Substitutions in a minibinder against a Nostocales excisionase

The target was the excisionase from Nostocales: MDVKGKEVFMSFTFCNKHVLAQRLGYSPHTLKAIRQRGDWLEGIHYIRPNGNSRVIRYNLDLCLNWFANQNNPNAHHKEIERYLMSLEGEKRRKSR

The starting binder was: MAKKKKKANGYELTVDDIVEAIRNFLKMLRSKEGLSKAKRRRYIRIWIDRMIPRYADVVTKAGFTALMEANQ

Backbone model:
Amino acid sequence: MDVKGKEVFMSFTFCNKHVLAQRLGYSPHTLKAIRQRGDWLEGIHYIRPNGNSRVIRYNLDLCLNWFANQNNPNAHHKEIERYLMSLEGEKRRKSR
Amino acid sequence: MAKKKKKANGYELTVDDIVEAIRNFLKMLRSKEGLSKAKRRRYIRIWIDRMIPRYADVVTKAGFTALMEANQ
Repeated sequence: MDVKGKEVFMSFTFCNKHVLAQRLGYSPHTLKAIRQRGDWLEGIHYIRPNGNSRVIRYNLDLCLNWFANQNNPNAHHKEIERYLMSLEGEKRRKSR
Repeated sequence: MAKKKKKANGYELTVDDIVEAIRNFLKMLRSKEGLSKAKRRRYIRIWIDRMIPRYADVVTKAGFTALMEANQ
């Protein structure tokens, strides 16, 4: 069941700001601007691993999908939904 | 003076930061055409559960402030 075809377990990779900036061709300051204007959502496109920390980890796959679908927002929203569904399955199976 | 202190270099969340994060998330859900009410509620729950550990202190303070104001 674990080697299912791609409908259950899509892997999402997180990275630091330098890796993401290089992949997008942006500066790390530009990444901050994208977050601040609301194009990227906390808890989805990026997280703060320590809660109130200034350290930010970016969901590389979602941010690349956002970049590639700038004129197809429905495609990006669909990928966001896939990510949210993956979180639900993961959370329900954790015991702590 | 000692408010909002997270040791050195601490970033501090405010109620405004929480409101903005919620507003942006809900805006994304609203912009998705054809999303059923059940799915919208499900995604909100998933997102809130992800954010609760981060927002707990700020929400507790806001709730305490509202309670004190209601009992003036």

All structures and changes in binding were computed, not measured in the laboratory.

The first step made Lys32→Gln and Ile46→His in the starting binder, the initial parent. Lys32, in a loop, had touched target His77 and formed a salt bridge with Glu81; Ile46, in helix 2, had rested against target Leu84, Leu87 and Glu88. Predicted affinity decreased sharply. No reliable complex was obtained, but a polar histidine may suit those leucines poorly.

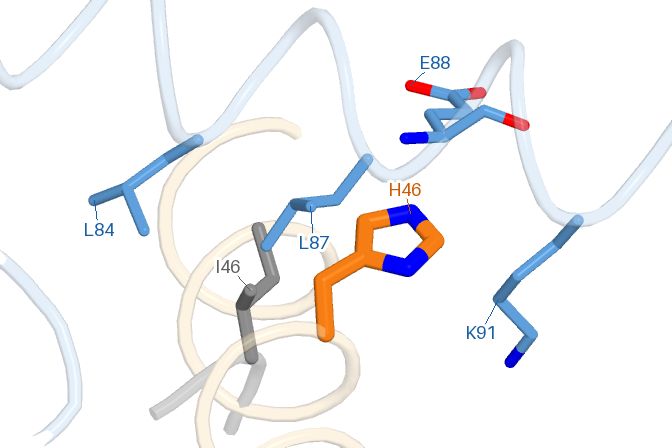
Ile46→His near target Leu84, Leu87 and Glu88, with the old side chain gray, the new one orange and target residues blue. Each close-up shows one of several predicted models, with close polar atoms joined by dashes; the text counts only contacts that most of the models share.

Met28→Ala and Arg50→Met came next. Met28, in helix 1, had contacted target Leu41 and His77; Arg50, in helix 2, had touched target Leu87 and hydrogen-bonded to Tyr83 and the Gly43 backbone. Binding was expected to fall steeply. The binder could not be placed with confidence, and either lost bulk or lost hydrogen bonding could have been responsible.

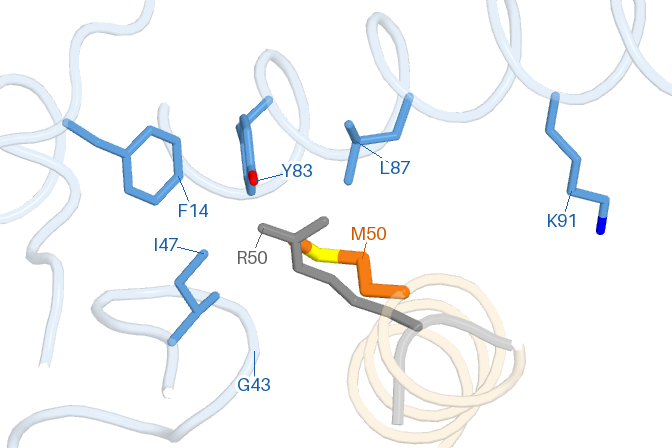
Arg50→Met near target Gly43, Tyr83 and Leu87.

Met51→Arg replaced a helix 2 residue that lay against target Glu42. The variant was predicted to be strongly detrimental. Its geometry was uncertain, but a nearby acid was apparently not enough to make a positive charge suitable here.

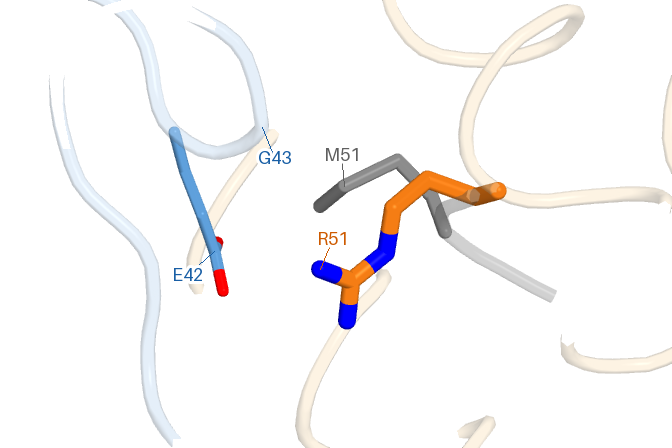
Met51→Arg near target Glu42 and Gly43.

Phe25→Ile altered the helix 1 contact with target Ile44. The modelled complex seemed more loosely bound. Isoleucine still reached Ile44, but hydrogen bonds from binder Tyr11 to target Asn52 and from binder Arg50 to target Gly43 disappeared. The smaller, branched side chain may have seated the binder differently.

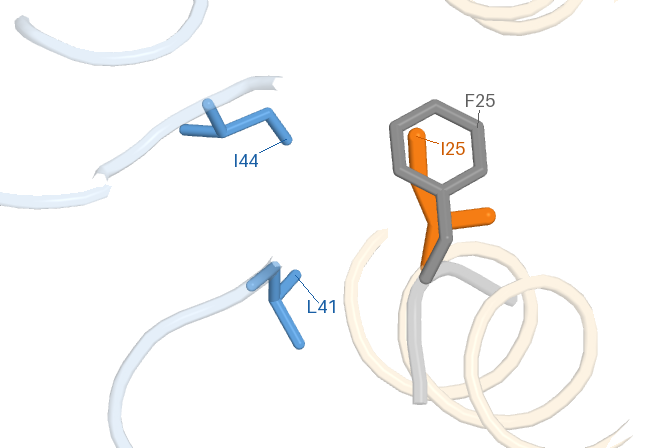
Phe25→Ile near target Leu41 and Ile44.

Phe25→Val and Arg50→Lys shortened the side chains facing target Ile44 and target Gly43, Tyr83 and Leu87, respectively. Predicted binding regressed from the parent. No dependable structure emerged, although the result was consistent with position 25 preferring a larger side chain.

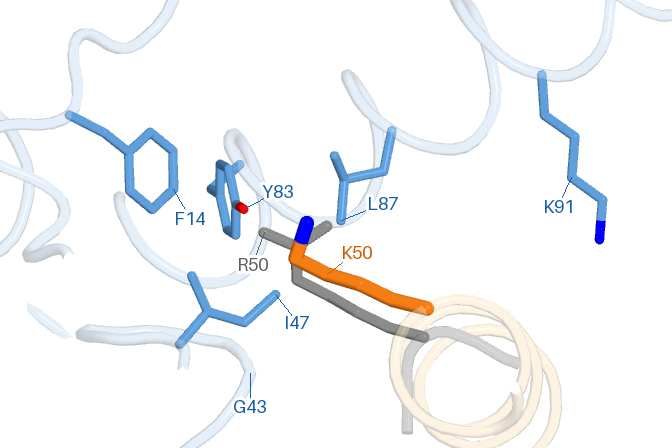
Arg50→Lys near target Gly43, Tyr83 and Leu87.

Lys32→Met removed the charge from the loop residue that touched target His77 and paired with Glu81. Predicted affinity increased, and the variant became the parent. Methionine lay against both residues, suggesting that nonpolar packing was worth more here than the salt bridge.

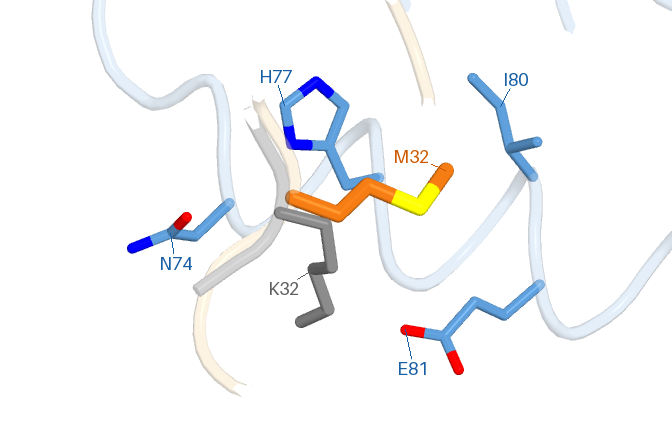
Lys32→Met near target His77, Ile80 and Glu81.

Ala8→Leu enlarged a residue in the binder's N-terminal loop that had no persistent target contact. Binding was expected to hold, and the parent was retained. Leucine also found no partner, which probably explained its lack of effect.

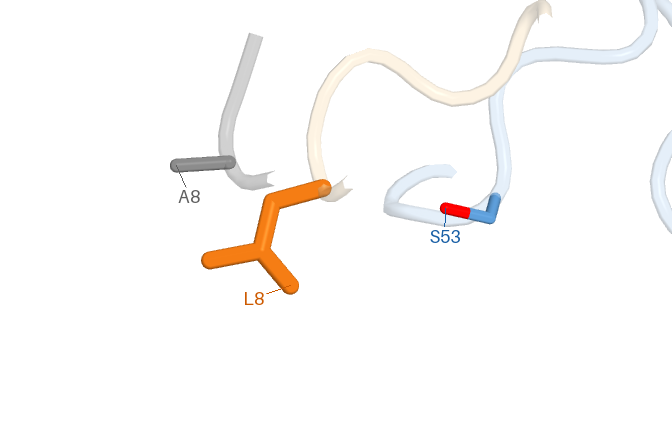
Ala8→Leu near target Ser53, with the old binder overlaid on the new pose.

The next step combined Asn24→Phe and Trp47→Asp. Asn24, in helix 1, had grazed target Leu41; Trp47, in helix 2, had covered target Gly43 and Ile44 and hydrogen-bonded to the Glu42 backbone. The pair was predicted to be highly detrimental. No trustworthy arrangement was found, but trading a large ring for a negative charge near Glu42 was a plausible cause.

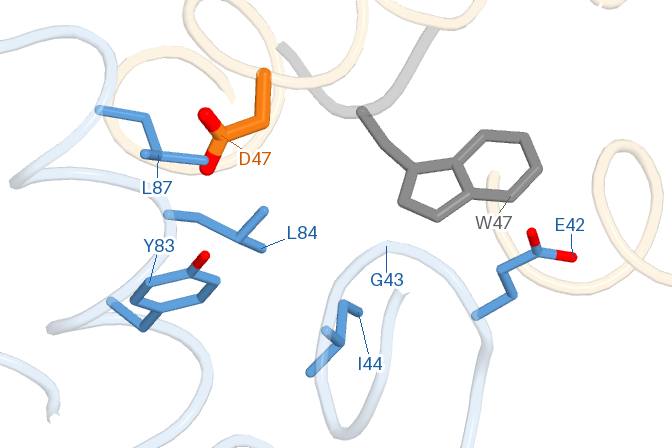
Trp47→Asp near target Glu42, Gly43 and Ile44, with the variant overlaid on the earlier pose.

Ala8→Asp put a charge at the loop position where alanine made no lasting contact. The modelled complex seemed just as tightly bound, and alanine was kept. Aspartate only brushed the target's Lys32 and Gln36, presumably too lightly to matter.

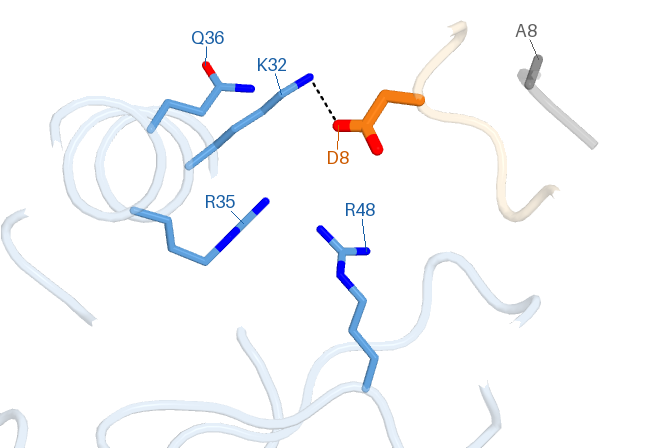
Ala8→Asp near target Lys32 and Gln36, with the old binder overlaid on the new pose.

Tyr43→Phe and Tyr55→Val both lay in helix 2. Tyr43 had hydrogen-bonded to target Glu81 and contacted Leu84 and Met85; Tyr55 had leaned on and hydrogen-bonded to target Glu42. Predicted binding fell below the parent's. Phe43 still touched Glu81 and Leu84, whereas Val55 lost contact. The missing hydroxyl bonds to the glutamates may have mattered, though the substitutions were not separated.

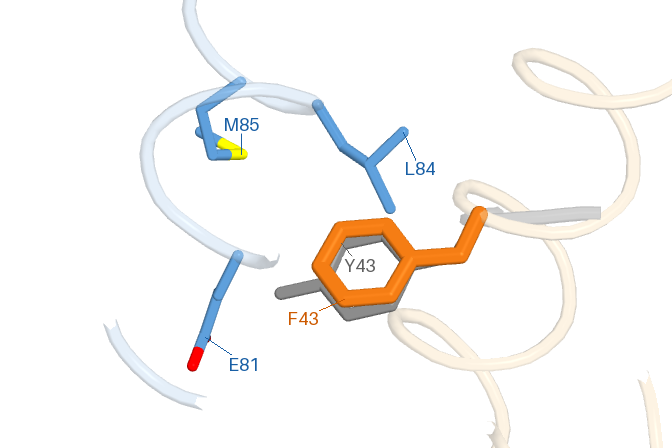
Tyr43→Phe near target Glu81, Leu84 and Met85.

Asn9→Trp and Glu33→His changed loop residues that had, respectively, skimmed target Arg54 and hydrogen-bonded to target Asn74. Predicted affinity held, and neither was carried forward. Tryptophan made no stable contact and histidine scarcely reached Asn74, so both positions appeared peripheral.

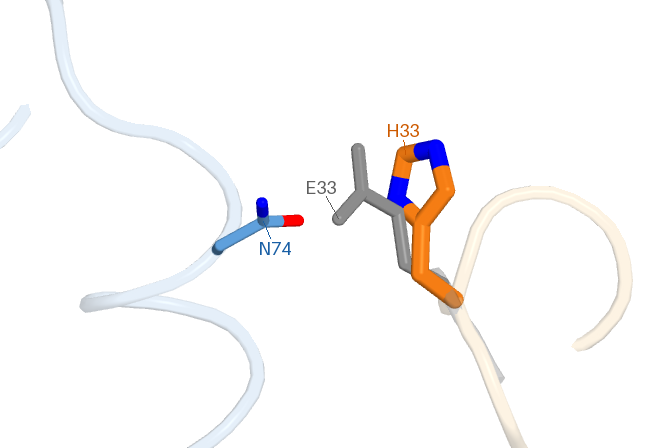
Glu33→His near target Asn74.

Arg54→Asp and Tyr55→His were then made in helix 2. The binder's Arg54 had rested on target Pro49 and Gly51, and Tyr55 had bonded to target Glu42. The variant was predicted to be beneficial and became the parent. The binder shifted, and neither new residue held a steady contact, so the contacts did not explain the gain. Removing a positive charge near the target loop bearing Arg48 may have helped.

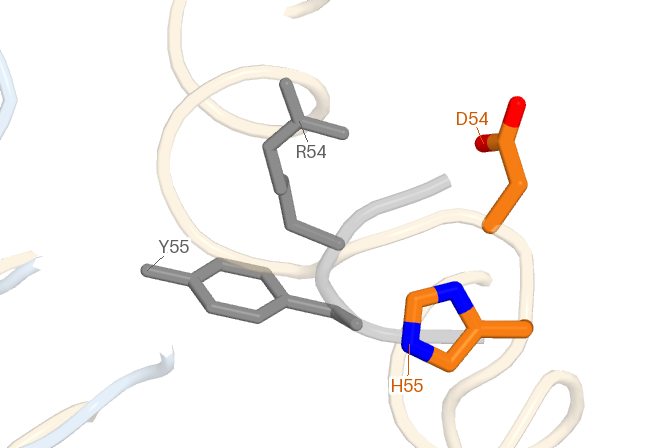
Arg54→Asp and Tyr55→His, with the old binder overlaid on the new pose and no target residue close enough to draw.

Tyr43→Arg and Ile46→Val altered the helix 2 face that met target Glu81, Leu84, Leu87 and Glu88. The modelled complex seemed far more loosely bound. Its arrangement was unreliable, but added charge and reduced bulk could each have disrupted packing around Leu84.

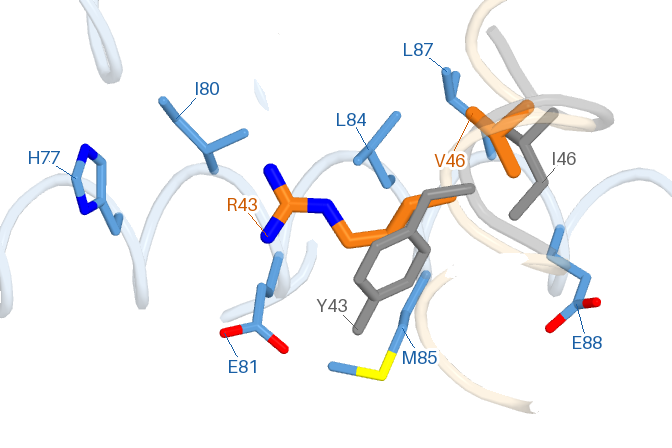
Tyr43→Arg and Ile46→Val near target Glu81, Leu84 and Leu87, with the variant overlaid on the earlier pose.

Tyr11→Thr and Asp49→Glu replaced a loop residue lying on target Gly51 and a helix 2 residue just reaching target Lys91. Predicted binding matched the parent, which was retained. Thr11 formed a backbone hydrogen bond with target Ser53, and Glu49 a salt bridge with Lys91. These gains may have been offset as binder Arg50 lost its packing against target Gly43 and its bond to Tyr83.

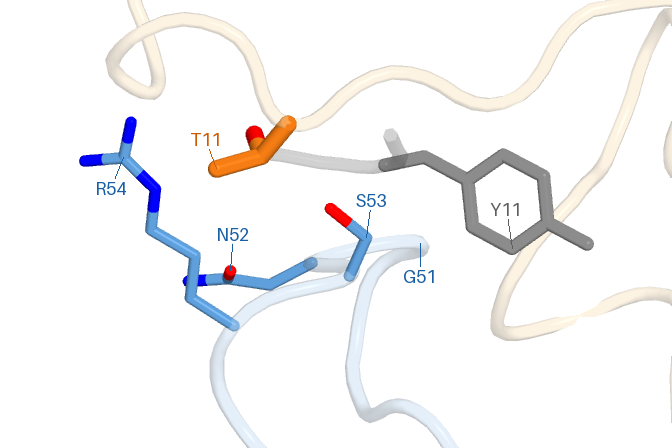
Tyr11→Thr near target Gly51, Ser53 and Arg54, with the old binder overlaid on the new pose.

Glu33→Lys reversed the charge of a loop residue in marginal contact with target Asn74. Predicted affinity was essentially unchanged, and glutamate stayed. Lysine had no consistent partner, again suggesting that this position contributed little.

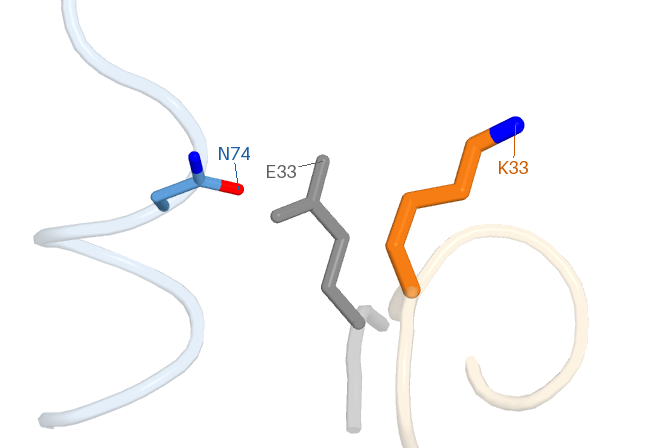
Glu33→Lys near target Asn74.

His55→Tyr returned tyrosine to a position where histidine had no sustained contact. Binding was expected to rise, and the variant became the parent. Tyrosine lay against target Glu42 and hydrogen-bonded to it and to Arg48, probably owing to its longer reach. Binder Tyr11 and Leu13 also gained backbone bonds to target Ser53 and Gly51. This design differed from the Lys32→Met parent only by Arg54→Asp, identifying that substitution as favorable.

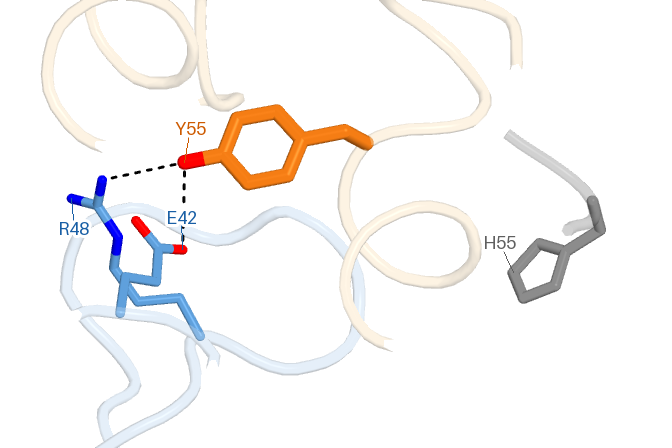
His55→Tyr near target Glu42 and Arg48, with the old binder overlaid on the new pose.

Arg50→Asn was paired with Gly63→Glu. In this parent, Arg50 touched target Gly43, Ile47 and Leu87 without its earlier hydrogen bonds, and Gly63, in helix 3, had no regular contact. The pair was predicted to be beneficial, and both were carried forward. Asn50 hydrogen-bonded to the Gly43 backbone and still touched Leu87, while binder Asp54 gained a backbone bond to target Gly51. The compact amide may have fitted better, although an indirect effect of Glu63, which found no partner, could not be excluded.

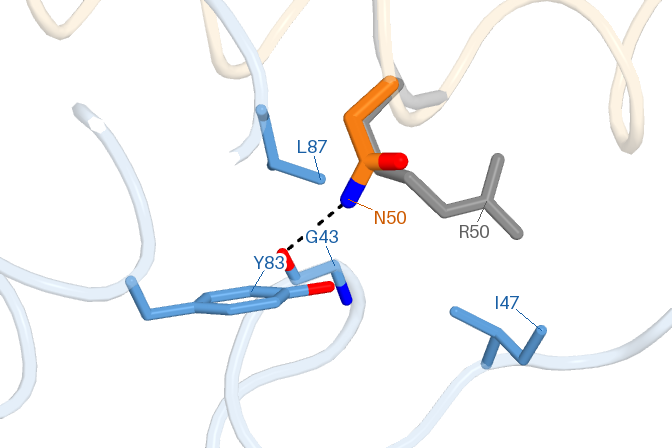
Arg50→Asn near target Gly43, Ile47 and Leu87.

Leu13→Trp and Trp47→Lys followed. Leu13, in the N-terminal loop, had contacted target Arg48, Gly51 and Ser53; Trp47 had covered target Gly43 and Ile44 while bonding to the Glu42 backbone. The modelled complex seemed much more loosely bound. Lys47 kept that bond and added a salt bridge to Glu42 but lost the ring's packing, and Trp13 met Glu42 and Arg48 without the backbone bond to Gly51. The new charge pair apparently could not make up for these losses.

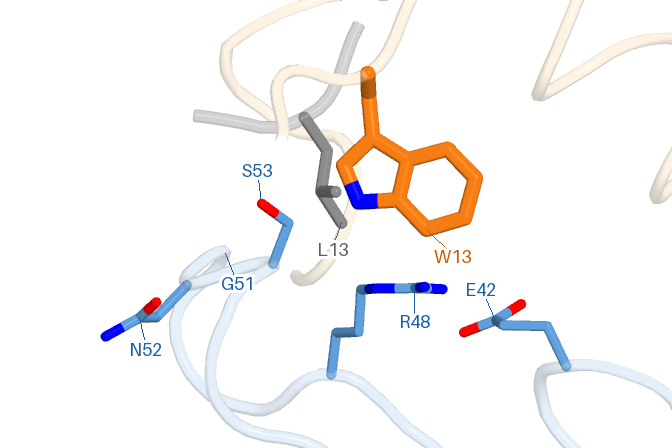
Leu13→Trp near target Glu42, Arg48 and Gly51.

Asn9→Gly and Asp54→His were made together. Asn9 had hydrogen-bonded to target Asn52; Asp54 had touched target Arg48 and Pro49 and bonded to the backbones of target Asn50 and Gly51. Predicted binding was level with the parent, which was kept. Gly9 made only glancing contacts, while His54 preserved the Pro49 contact and the backbone bond to Gly51, suggesting that position 54 did not require a negative charge.

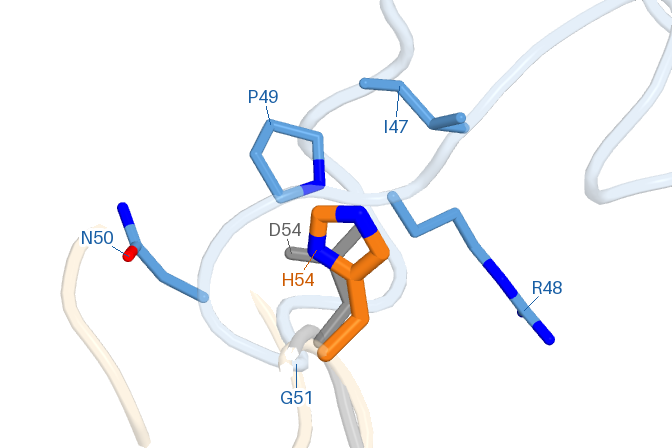
Asp54→His near target Arg48, Pro49 and Gly51.

The best design carried Lys32→Met, Arg50→Asn, Arg54→Asp and Gly63→Glu, and was predicted to bind far better than the starting binder: MAKKKKKANGYELTVDDIVEAIRNFLKMLRSMEGLSKAKRRRYIRIWIDNMIPDYADVVTKAEFTALMEANQ

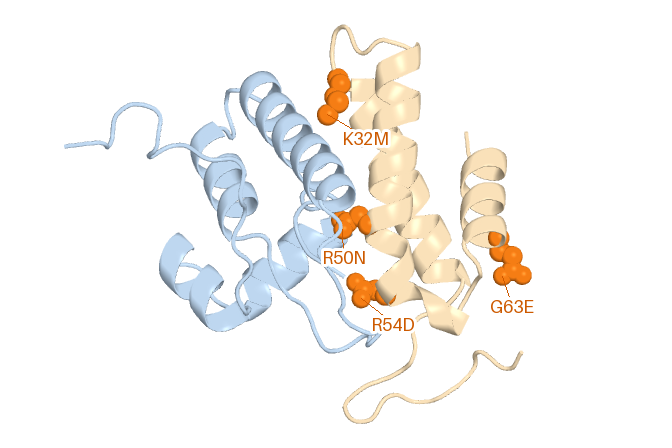
The final complex, with the target pale blue, the binder pale orange and side chains that differ from the start as orange spheres.

Overall, the predictions favored a binder that covered the target helix from His77 to Glu88 with largely nonpolar side chains: Met28, Met32, Tyr43 and Ile46. Against target Glu42, Gly43 and Ile44, they favored large rings at binder positions 25 and 47, methionine at 51, tyrosine at 55 and probably a short hydrogen-bond donor at 50. The target loop from Arg48 to Ser53 was held largely through backbone bonds from binder positions 11, 13 and 54, with aspartate preferred to arginine at 54 and histidine apparently tolerated. The evidence was most direct at positions 25, 32, 51, 54 and 55; the other preferences rested on paired substitutions.

The predictions disfavored smaller branched residues at binder position 25, arginine at 51, and variants that put a charge in place of the ring at 43 or 47, even beside a target glutamate. The substitutions tried at loop positions 8, 9 and 33 made little difference to expected binding.